The site on flowering-plant (Mesangiospermae) dynein light chain poses a problem of mixed chemistry: its helices and adjoining loops set acidic residues, lysines, neutral amides and exposed hydrocarbon side by side. An antibody Fv must cover this surface while compensating the polar groups for the water they lose. All structures and binding outcomes described here are computational predictions, and none comes from an assay.

Target sequence: MLEGKALVEDTDMPIKMQIQAMAYASQALDLYDVLDCKSIAAHIKKEFDKKYGNGWQCVVGSNFGCFFTHTKGTFIYFTLETLNFLIFKGASSPPPPPPPPQ

Starting Fv: VH: EVQLVESGGGLVQPGGSLRLSCAASGFTISDYNMHWVRQAPGKGLEWVASILTDRGRTSYADSVKGRFTISADTSKNTAYLQMNSLRAEDTAVYYCARATLARNPDGDLVTYIDYWGQGTLVTVSS VL: DIQMTQSPSSLSASVGDRVTITCRASQSIDDYLAWYQQKPGKAPKLLIYSATTLQSGVPSRFSGSRSGTDFTLTISSLQPEDFATYYCQQTISSLPRTFGQGTKVEIK

Backbone model:
């Protein structure tokens, strides 16, 4: 039986962003099967990019290890139902170079 | 017009069971979260349970976990609350409610109850 | 779970008075709070969501505000139809959606 309760394990996000992370995760679970972690992660990343600007990463699964560098104030790790969610913005990436002149 | 009509309330002895129904019209329940909220006589509102009817994800107040089950039948556009192991403290008017998922003016994803039914009385006593 | 504490439990006011009702969350809920009005013998009705956003069709005399974990519902000029009990609710979808215990507004 799914309870729908989220538990934040670790974060440096502002509280509103934490709540939005959990809200987008819950929305993704409403759209995709719990076994479709790739679609769940893609949905959350896409919504975060749209709302907070490009460069977000999302990992979703029942058991994983991660080591990464993140921009200050952009990290959350939480559980919702049977899944763990990791959301962060990587270290600032320079914009892609412009395409060559044709 | 949005309407929510609860039924199935009544008098039941402690330890008994009762099933409440919430017939929805004017909208499709699979597009919304459905809620049950109760109000004991002379008391305030207490959230009981919610379901997203499309995928059937549920959540419950601690006071009812393991005893109550929320469900929905989208073909009948109806939500249900199965209440087992009833206690005197479950005596209340039970409201069915619809919650929408929307964006507020700041673009945040939010949810809130926007329509309530009339309620159905459940009395648990010897 | 997040507890919502309303004050006062009841108040009496005259038509035309400015009325203020307070709701305090036991921890930060940002602006994830709704206000409901319930008239005697009736189901509740939504007034405000996201702490400050007025629901369509609700009179502009109602307003909501937030300071930290303290939330306020204000009726700028009380009308006879505003005699009711008002409830706040924490609306974070990943948590139990707890209500405050209510504030009864009585007209003198």
């Amino acid at each position: 039986m799914l309870e729908g309760k989220a538990l934040v394990e670790d974060t440096d996000m502002p509280i509103k962003m934490q709540i939005q992370a959990m809200a987008y995760a819950s929305q993704a679970l409403d759209l995709y099967d719990v076994l479709d972690c790739k679609s769940i992660a893609a949905h959350i990343k896409k919504e975060f990019d749209k709302k907070y600007g490009n460069g977000w990463q999302c990992v979703v699964g029942s058991n994983f290890g991660c080591f990464f560098t993140h921009t200050k104030g952009t990290f959350i790790y939480f559980t919702l139902e049977t899944l763990n969610f990791l959301i962060f913005k990587g270290a600032s990436s320079p914009p892609p170079p412009p395409p060559p002149p044709q | 017009e949005v309407q929510l009509v609860e039924s199935g309330g009544g008098l039941v002895q402690p330890g008994g069971s009762l099933r409440l129904s919430c017939a929805a019209s004017g909208f499709t329940i699979s597009d919304y979260n459905m809620h049950w909220v109760r109000q004991a006589p002379g008391k305030g509102l207490e959230w009981v349970a919610s379901i997203l009817t499309d995928r059937g994800r549920t959540s419950y107040a601690d006071s009812v976990k393991g005893r109550f089950t929320i469900s929905a039948d989208t073909s009948k556009n109806t939500a249900y609350l199965q209440m087992n192991s009833l206690r005197a403290e479950d005596t209340a008017v039970y409201y069915c409610a619809r919650a929408t998922l929307a964006r507020n003016p700041d673009g945040d994803l939010v949810t809130y109850i926007d329509y309530w039914g009339q309620g159905t009385l459940v009395t648990v006593s010897s | 779970d997040i507890q919502m504490t309303q004050s006062p439990s009841s108040l009496s006011a005259s038509v035309g008075d400015r009325v203020t009702i307070t709701c305090r969350a036991s921890q930060s809920i940002d602006d994830y709070l709704a206000w409901y009005q319930q008239k005697p013998g009736k189901a509740p009705k939504l007034l405000i969501y996201s702490a400050t956003t007025l629901q369509s069709g609700v009179p502009s005399r109602f307003s909501g505000s937030r300071s930290g974990t303290d939330f306020t519902l204000t009726i700028s000029s009380l009308q006879p139809e505003d005699f009711a009990t008002y409830y706040c609710q924490q609306t974070i979808s990943s948590l139990p959606r707890t209500f405050g215990q209510g504030t009864k507004v009585e007209i003198k």

Numbering is sequential along each chain. Initially, heavy CDR-H2 faces the acidic patch around target D30, CDR-H3 spans target Q20, Y24 and K51, and the light chain meets target K5, A6, K16, I19 and Q20.

## Heavy S59Q/G107P

Heavy S59Q/G107P is predicted to bind far more weakly than the start. Heavy S59 in CDR-H2 and G107 in CDR-H3 only graze target E3 and K51, respectively, yet the variant cannot be placed reliably. Proline may distort the loop, although its effect is not isolated.

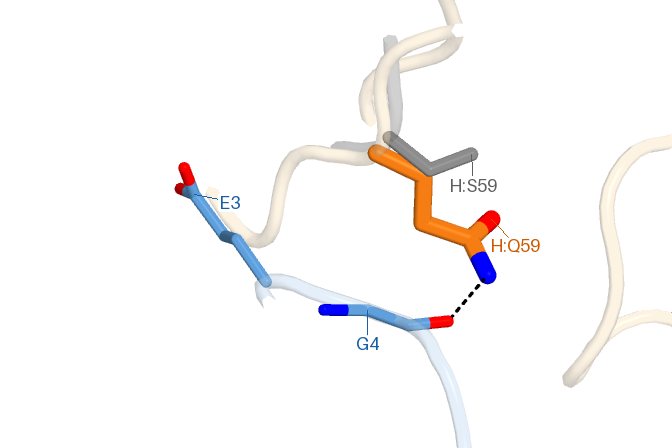
Heavy S59Q near target E3 and G4, with the old side chain gray, the new one orange and target residues blue. These views use one predicted model apiece and draw its polar contacts as dashes; the discussion ignores those that don't recur across predictions.

## Heavy N33H/L52R

With heavy N33H/L52R, computed binding goes up. In CDR-H1, asparagine has no stable partner, whereas histidine hydrogen-bonds to target D30 and rests against it. In CDR-H2, arginine retains leucine's contact with that aspartate. A donor and a positive charge plausibly suit the carboxylate, and both edits are carried forward.

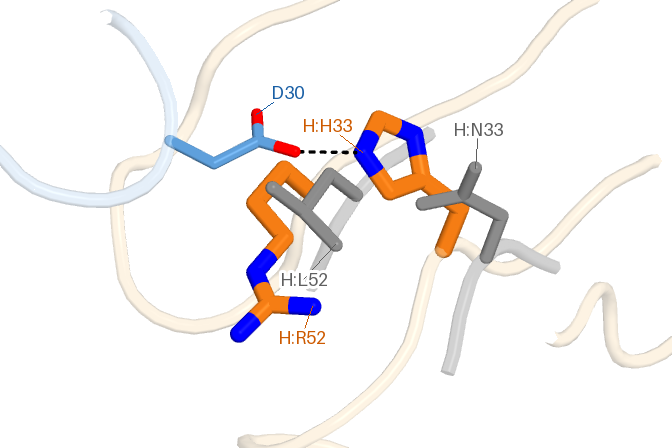
Heavy N33H/L52R beside target D30.

## Light I92V/L95T

Light I92V/L95T leaves predicted affinity about level with the best design so far. Within CDR-L3, valine preserves the contact with target I19, threonine skims target G4 instead of A6, and light S94 loses its packing against target A6. The smaller branched residue appears adequate at light 92, but neither edit is kept.

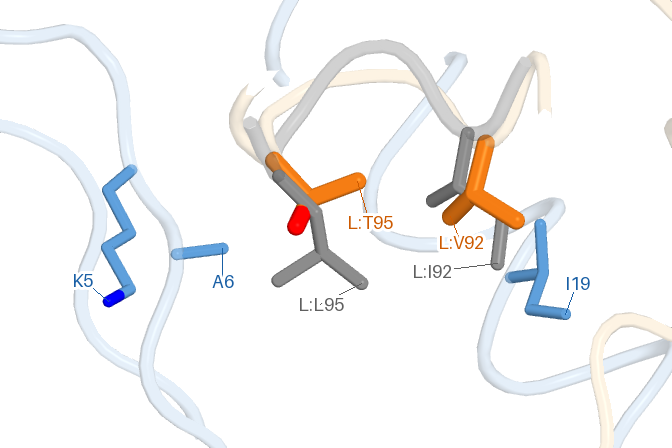
Light I92V/L95T with target K5, A6 and I19.

## Heavy D108E/light S93L

Computed binding is essentially unchanged by heavy D108E/light S93L. The CDR-H3 glutamate keeps the salt bridge to target K16 but not K51, while the CDR-L3 leucine settles against target A23 and S26. Packing against target Y24 and A6 is lost elsewhere, so gains and losses may cancel. The variant is set aside.

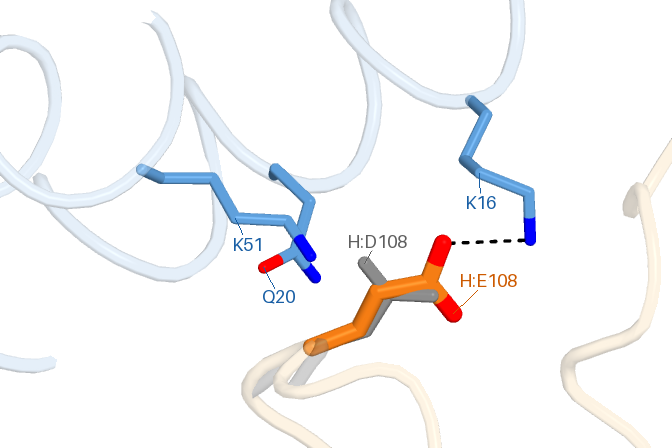
Heavy D108E with target K16, Q20 and K51.

## Heavy R55H/L101I

Heavy R55H/L101I brings a predicted loss. Histidine in CDR-H2 still lies against target D30 and Y32, though its hydrogen bond moves from the backbone of Y32 to that of D30. In CDR-H3, isoleucine gives up leucine's contact with target Q27, perhaps because it branches closer to the backbone.

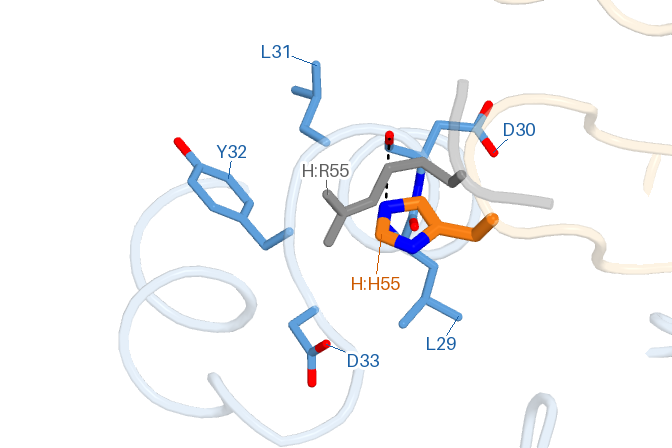
Heavy R55H with target L29, D30, L31, Y32 and D33.

## Light Y32S/S94K

For light Y32S/S94K, predicted affinity falls sharply, and no dependable complex emerges. The CDR-L1 tyrosine covers target I19 and hydrogen-bonds to target Q20, a reach serine lacks. Light S94 in CDR-L3 pairs backbone to backbone with target A6, which a bulkier lysine might disturb.

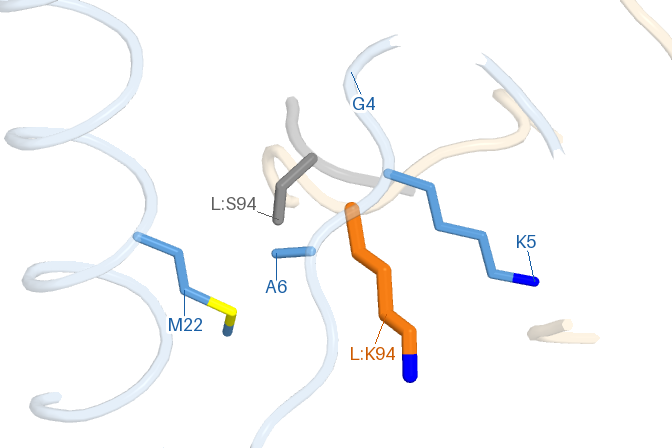
Light S94K, overlaid on the earlier design's pose, with target G4, K5, A6 and M22.

## Heavy D108S/L109H

Heavy D108S/L109H is far inferior by the score, with an uncertain binding mode. In CDR-H3, the aspartate bridges target K16 and K51, and the leucine lies across target A23, Y24 and Q27. Removing a complementary charge while making a nonpolar contact polar probably undermines the loop's hold.

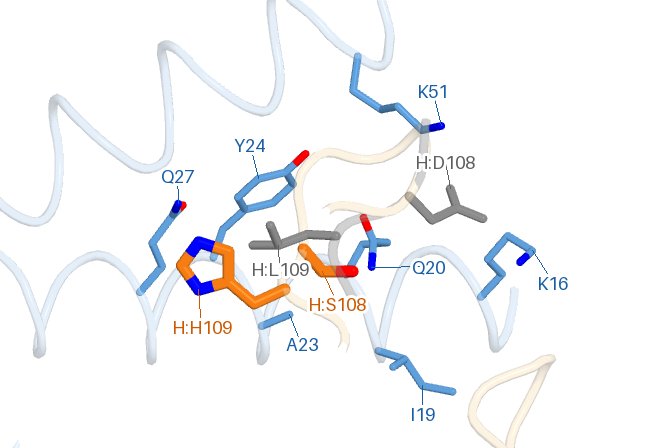
Heavy D108S/L109H, overlaid on the earlier design's pose, with target K16, Q20, A23, Y24, Q27 and K51.

## Heavy R55L/light I92N

Heavy R55L/light I92N produces a large predicted loss and no trustworthy pose. Leucine cannot supply the hydrogen bond that the CDR-H2 arginine gives the backbone of target Y32, and asparagine is a poor chemical match for target I19. Either change could be responsible.

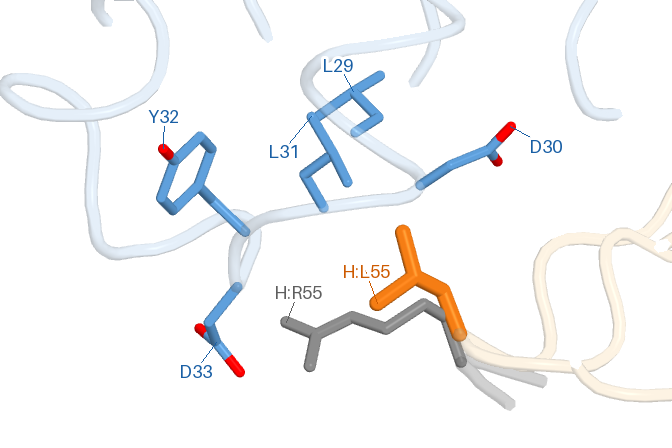
Heavy R55L, overlaid on the earlier design's pose, with target L29 through D33.

## Heavy D108G/light S93N

With heavy D108G/light S93N, computed binding goes down steeply, leaving the new contacts undetermined. Light S93 only brushes target A23 and S26, whereas heavy D108 pairs with target K16 and K51. Together with the serine and glutamate variants, this suggests that heavy 108 needs an acid, though each carries another edit.

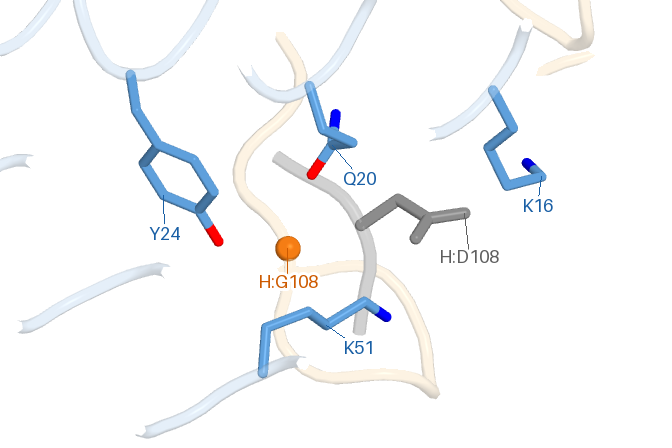
Heavy D108G, overlaid on the earlier design's pose, with target K16, Q20, Y24 and K51.

## Light S28L/I92M

Light S28L/I92M is predicted to bind more weakly. Light 28 in CDR-L1 stays at the fringe of target I15, and methionine still meets target I19. Elsewhere, light D1 loses its salt bridge to target K5, light S94 its backbone bond to target A6, and heavy R103 its packing against target Y24. The larger side chains may subtly unseat the Fv.

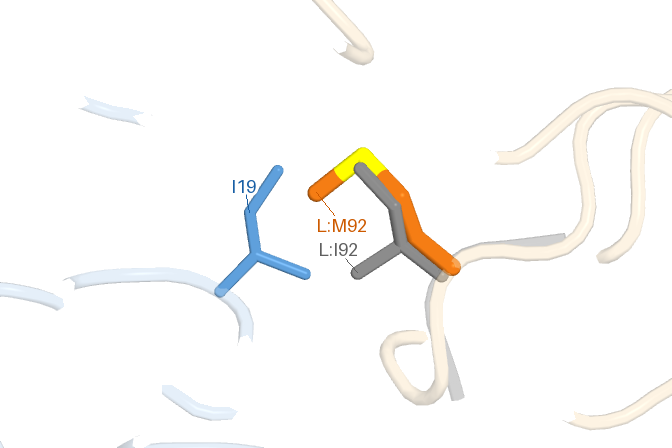
Light I92M beside target I19.

## Heavy D106Y/light D31N

Predicted affinity falls with heavy D106Y/light D31N. The CDR-H3 tyrosine preserves the backbone hydrogen bond to target K51, but the neutral CDR-L1 asparagine forfeits the salt bridge to target K16. That missing charge may contribute, alongside CDR-H3 packing lost at target Q20 and Y24.

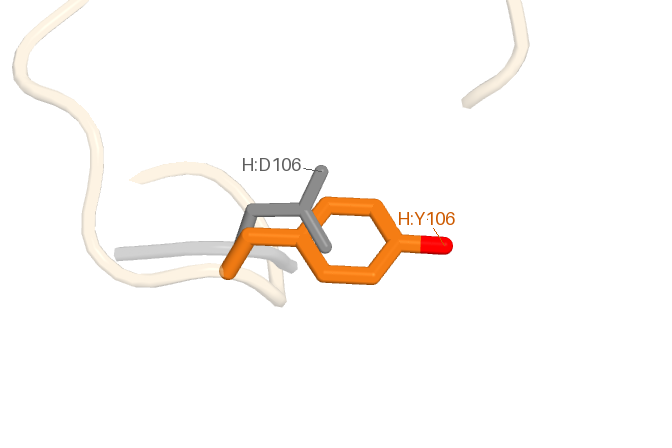
Heavy D106Y, with no target residue near enough to draw.

## Heavy G107R/light I29T

Heavy G107R/light I29T is markedly inferior by the score, and its placement is unresolved. The original residues scarcely reach target K51 and I19, respectively, so direct contacts explain little. As with proline, replacing glycine may restrict CDR-H3, and arginine could also repel the target's lysines.

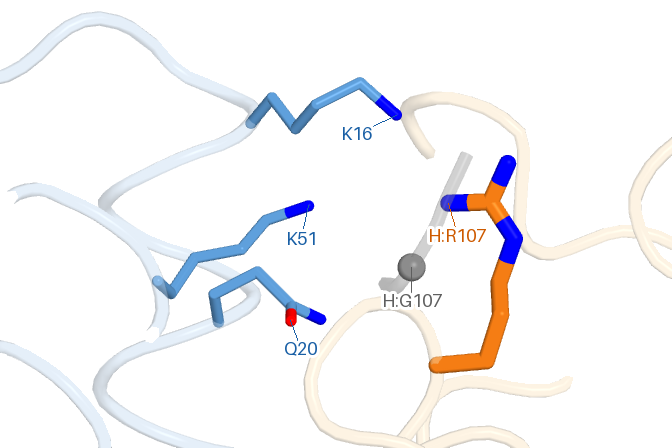
Heavy G107R, overlaid on the earlier design's pose, with target K16, Q20 and K51.

## Heavy T58I/light I92V

Heavy T58I/light I92V yields a predicted gain. Isoleucine in CDR-H2 gives up threonine's hydrogen bond to target E3, while valine maintains the contact with target I19. These contacts do not explain the improvement. Both edits join heavy N33H/L52R in the best design so far.

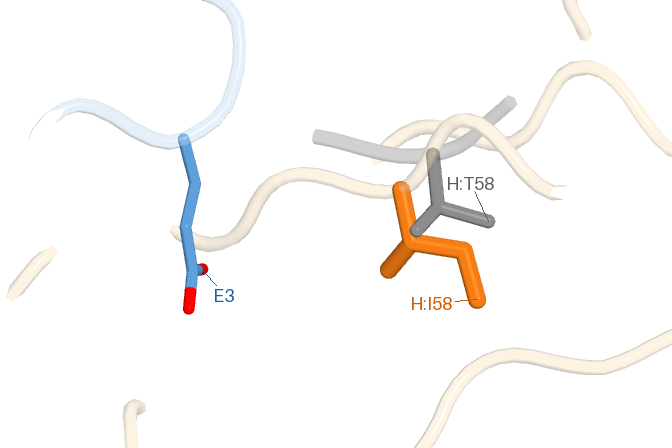
Heavy T58I beside target E3.

## Heavy R52S/light D31Y

Computed binding goes down with heavy R52S/light D31Y. Heavy R52 by now forms a salt bridge with target D30, which serine reduces to a hydrogen bond, and the CDR-L1 tyrosine loses the bridge to target K16. Heavy R55 gains a bridge to target D33, apparently too little compensation.

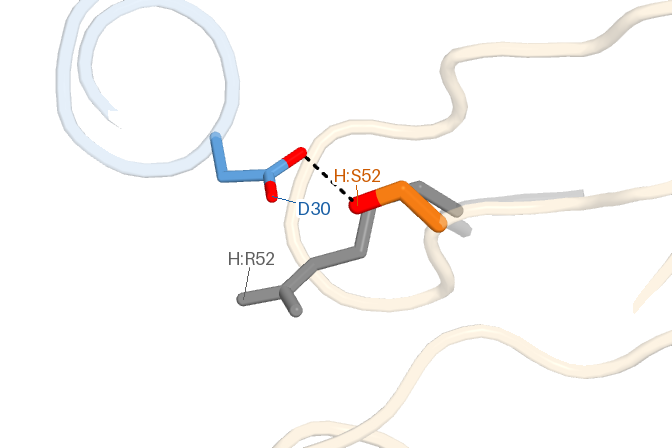
Heavy R52S beside target D30.

## Heavy H33K/I58K

Heavy H33K/I58K is inferior by the score. Heavy K33 replaces histidine's hydrogen bond and packing at target D30 with a salt bridge, while heavy K58 hardly engages target E3. Target S26 exchanges a hydrogen bond from heavy R57 for one from light S94. Added positive charge alone thus seems insufficient here.

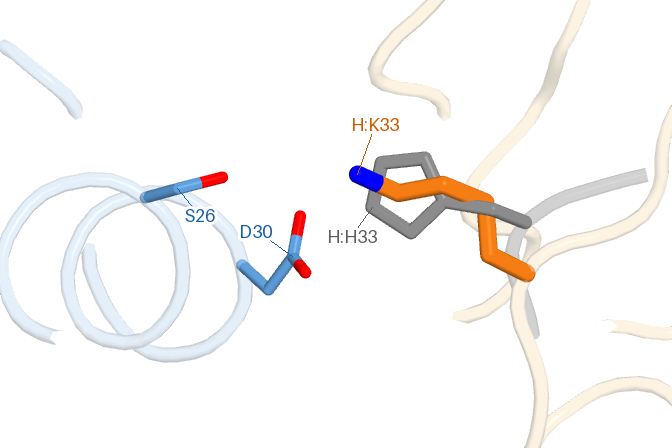
Heavy H33K with target S26 and D30.

## Light D30L/L95E

Light D30L/L95E is predicted to bind more tightly. The CDR-L1 leucine trades a salt bridge to target K16 for broader packing across target K16, I19 and Q20. The CDR-L3 glutamate turns a glancing contact with target K5 into a salt bridge. Each plausibly suits its surroundings better, but the pose also shifts. Heavy G56 and R57 engage target M1 and E3, respectively, heavy H33 and R52 cease packing against target D30, and heavy R103 loses its hydrogen bond to target Y24. Both edits are kept.

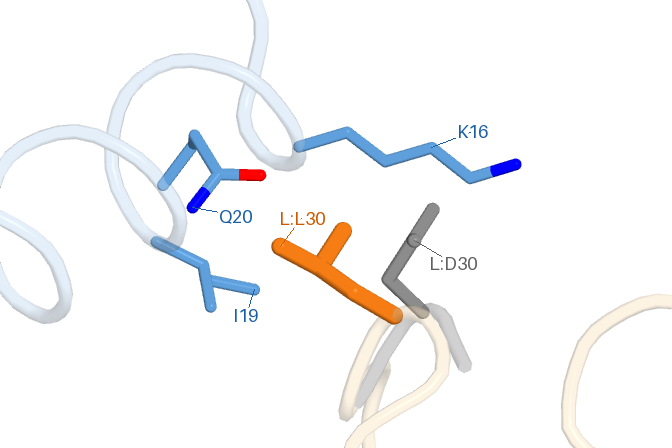
Light D30L with target K16, I19 and Q20, the old binder overlaid on the new pose.

## The design and its target

The overall best design combines heavy N33H/L52R/T58I with light D30L/I92V/L95E. It has a confidently modelled interface and is predicted to bind far more tightly than the start.

Final Fv: VH: EVQLVESGGGLVQPGGSLRLSCAASGFTISDYHMHWVRQAPGKGLEWVASIRTDRGRISYADSVKGRFTISADTSKNTAYLQMNSLRAEDTAVYYCARATLARNPDGDLVTYIDYWGQGTLVTVSS VL: DIQMTQSPSSLSASVGDRVTITCRASQSILDYLAWYQQKPGKAPKLLIYSATTLQSGVPSRFSGSRSGTDFTLTISSLQPEDFATYYCQQTVSSEPRTFGQGTKVEIK

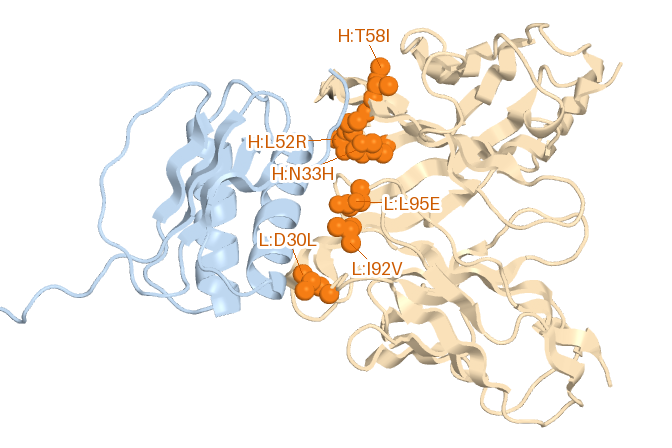
The final complex, with the target pale blue, the binder pale orange and side chains that differ from the start as orange spheres.

Because the edits come in pairs, preferences at single positions remain inferences. Around target D30, the predictions favor donors and well-placed cations: histidine at heavy 33 and arginines at heavy 52, 55 and 57, the last bridging target E3, D30 and E81. Heavy G56 and I58 pair with the target's N-terminal backbone, and the isoleucine rests against target L2.

Opposite the target's lysines, the predictions generally favor acids: heavy 108 for target K51, light 1 and 95 for target K5, and, before the pose shifts, light 31 for target K16. Along the helix from target I19 to Q27, they favor leucines at light 30 and heavy 101 and 109, tyrosine at light 32, and a compact branched residue at light 92. They disfavor replacing heavy G107, removing the charge at heavy 108 or light 31, and putting polar residues in place of heavy L109 or light V92, or a small one in place of light Y32.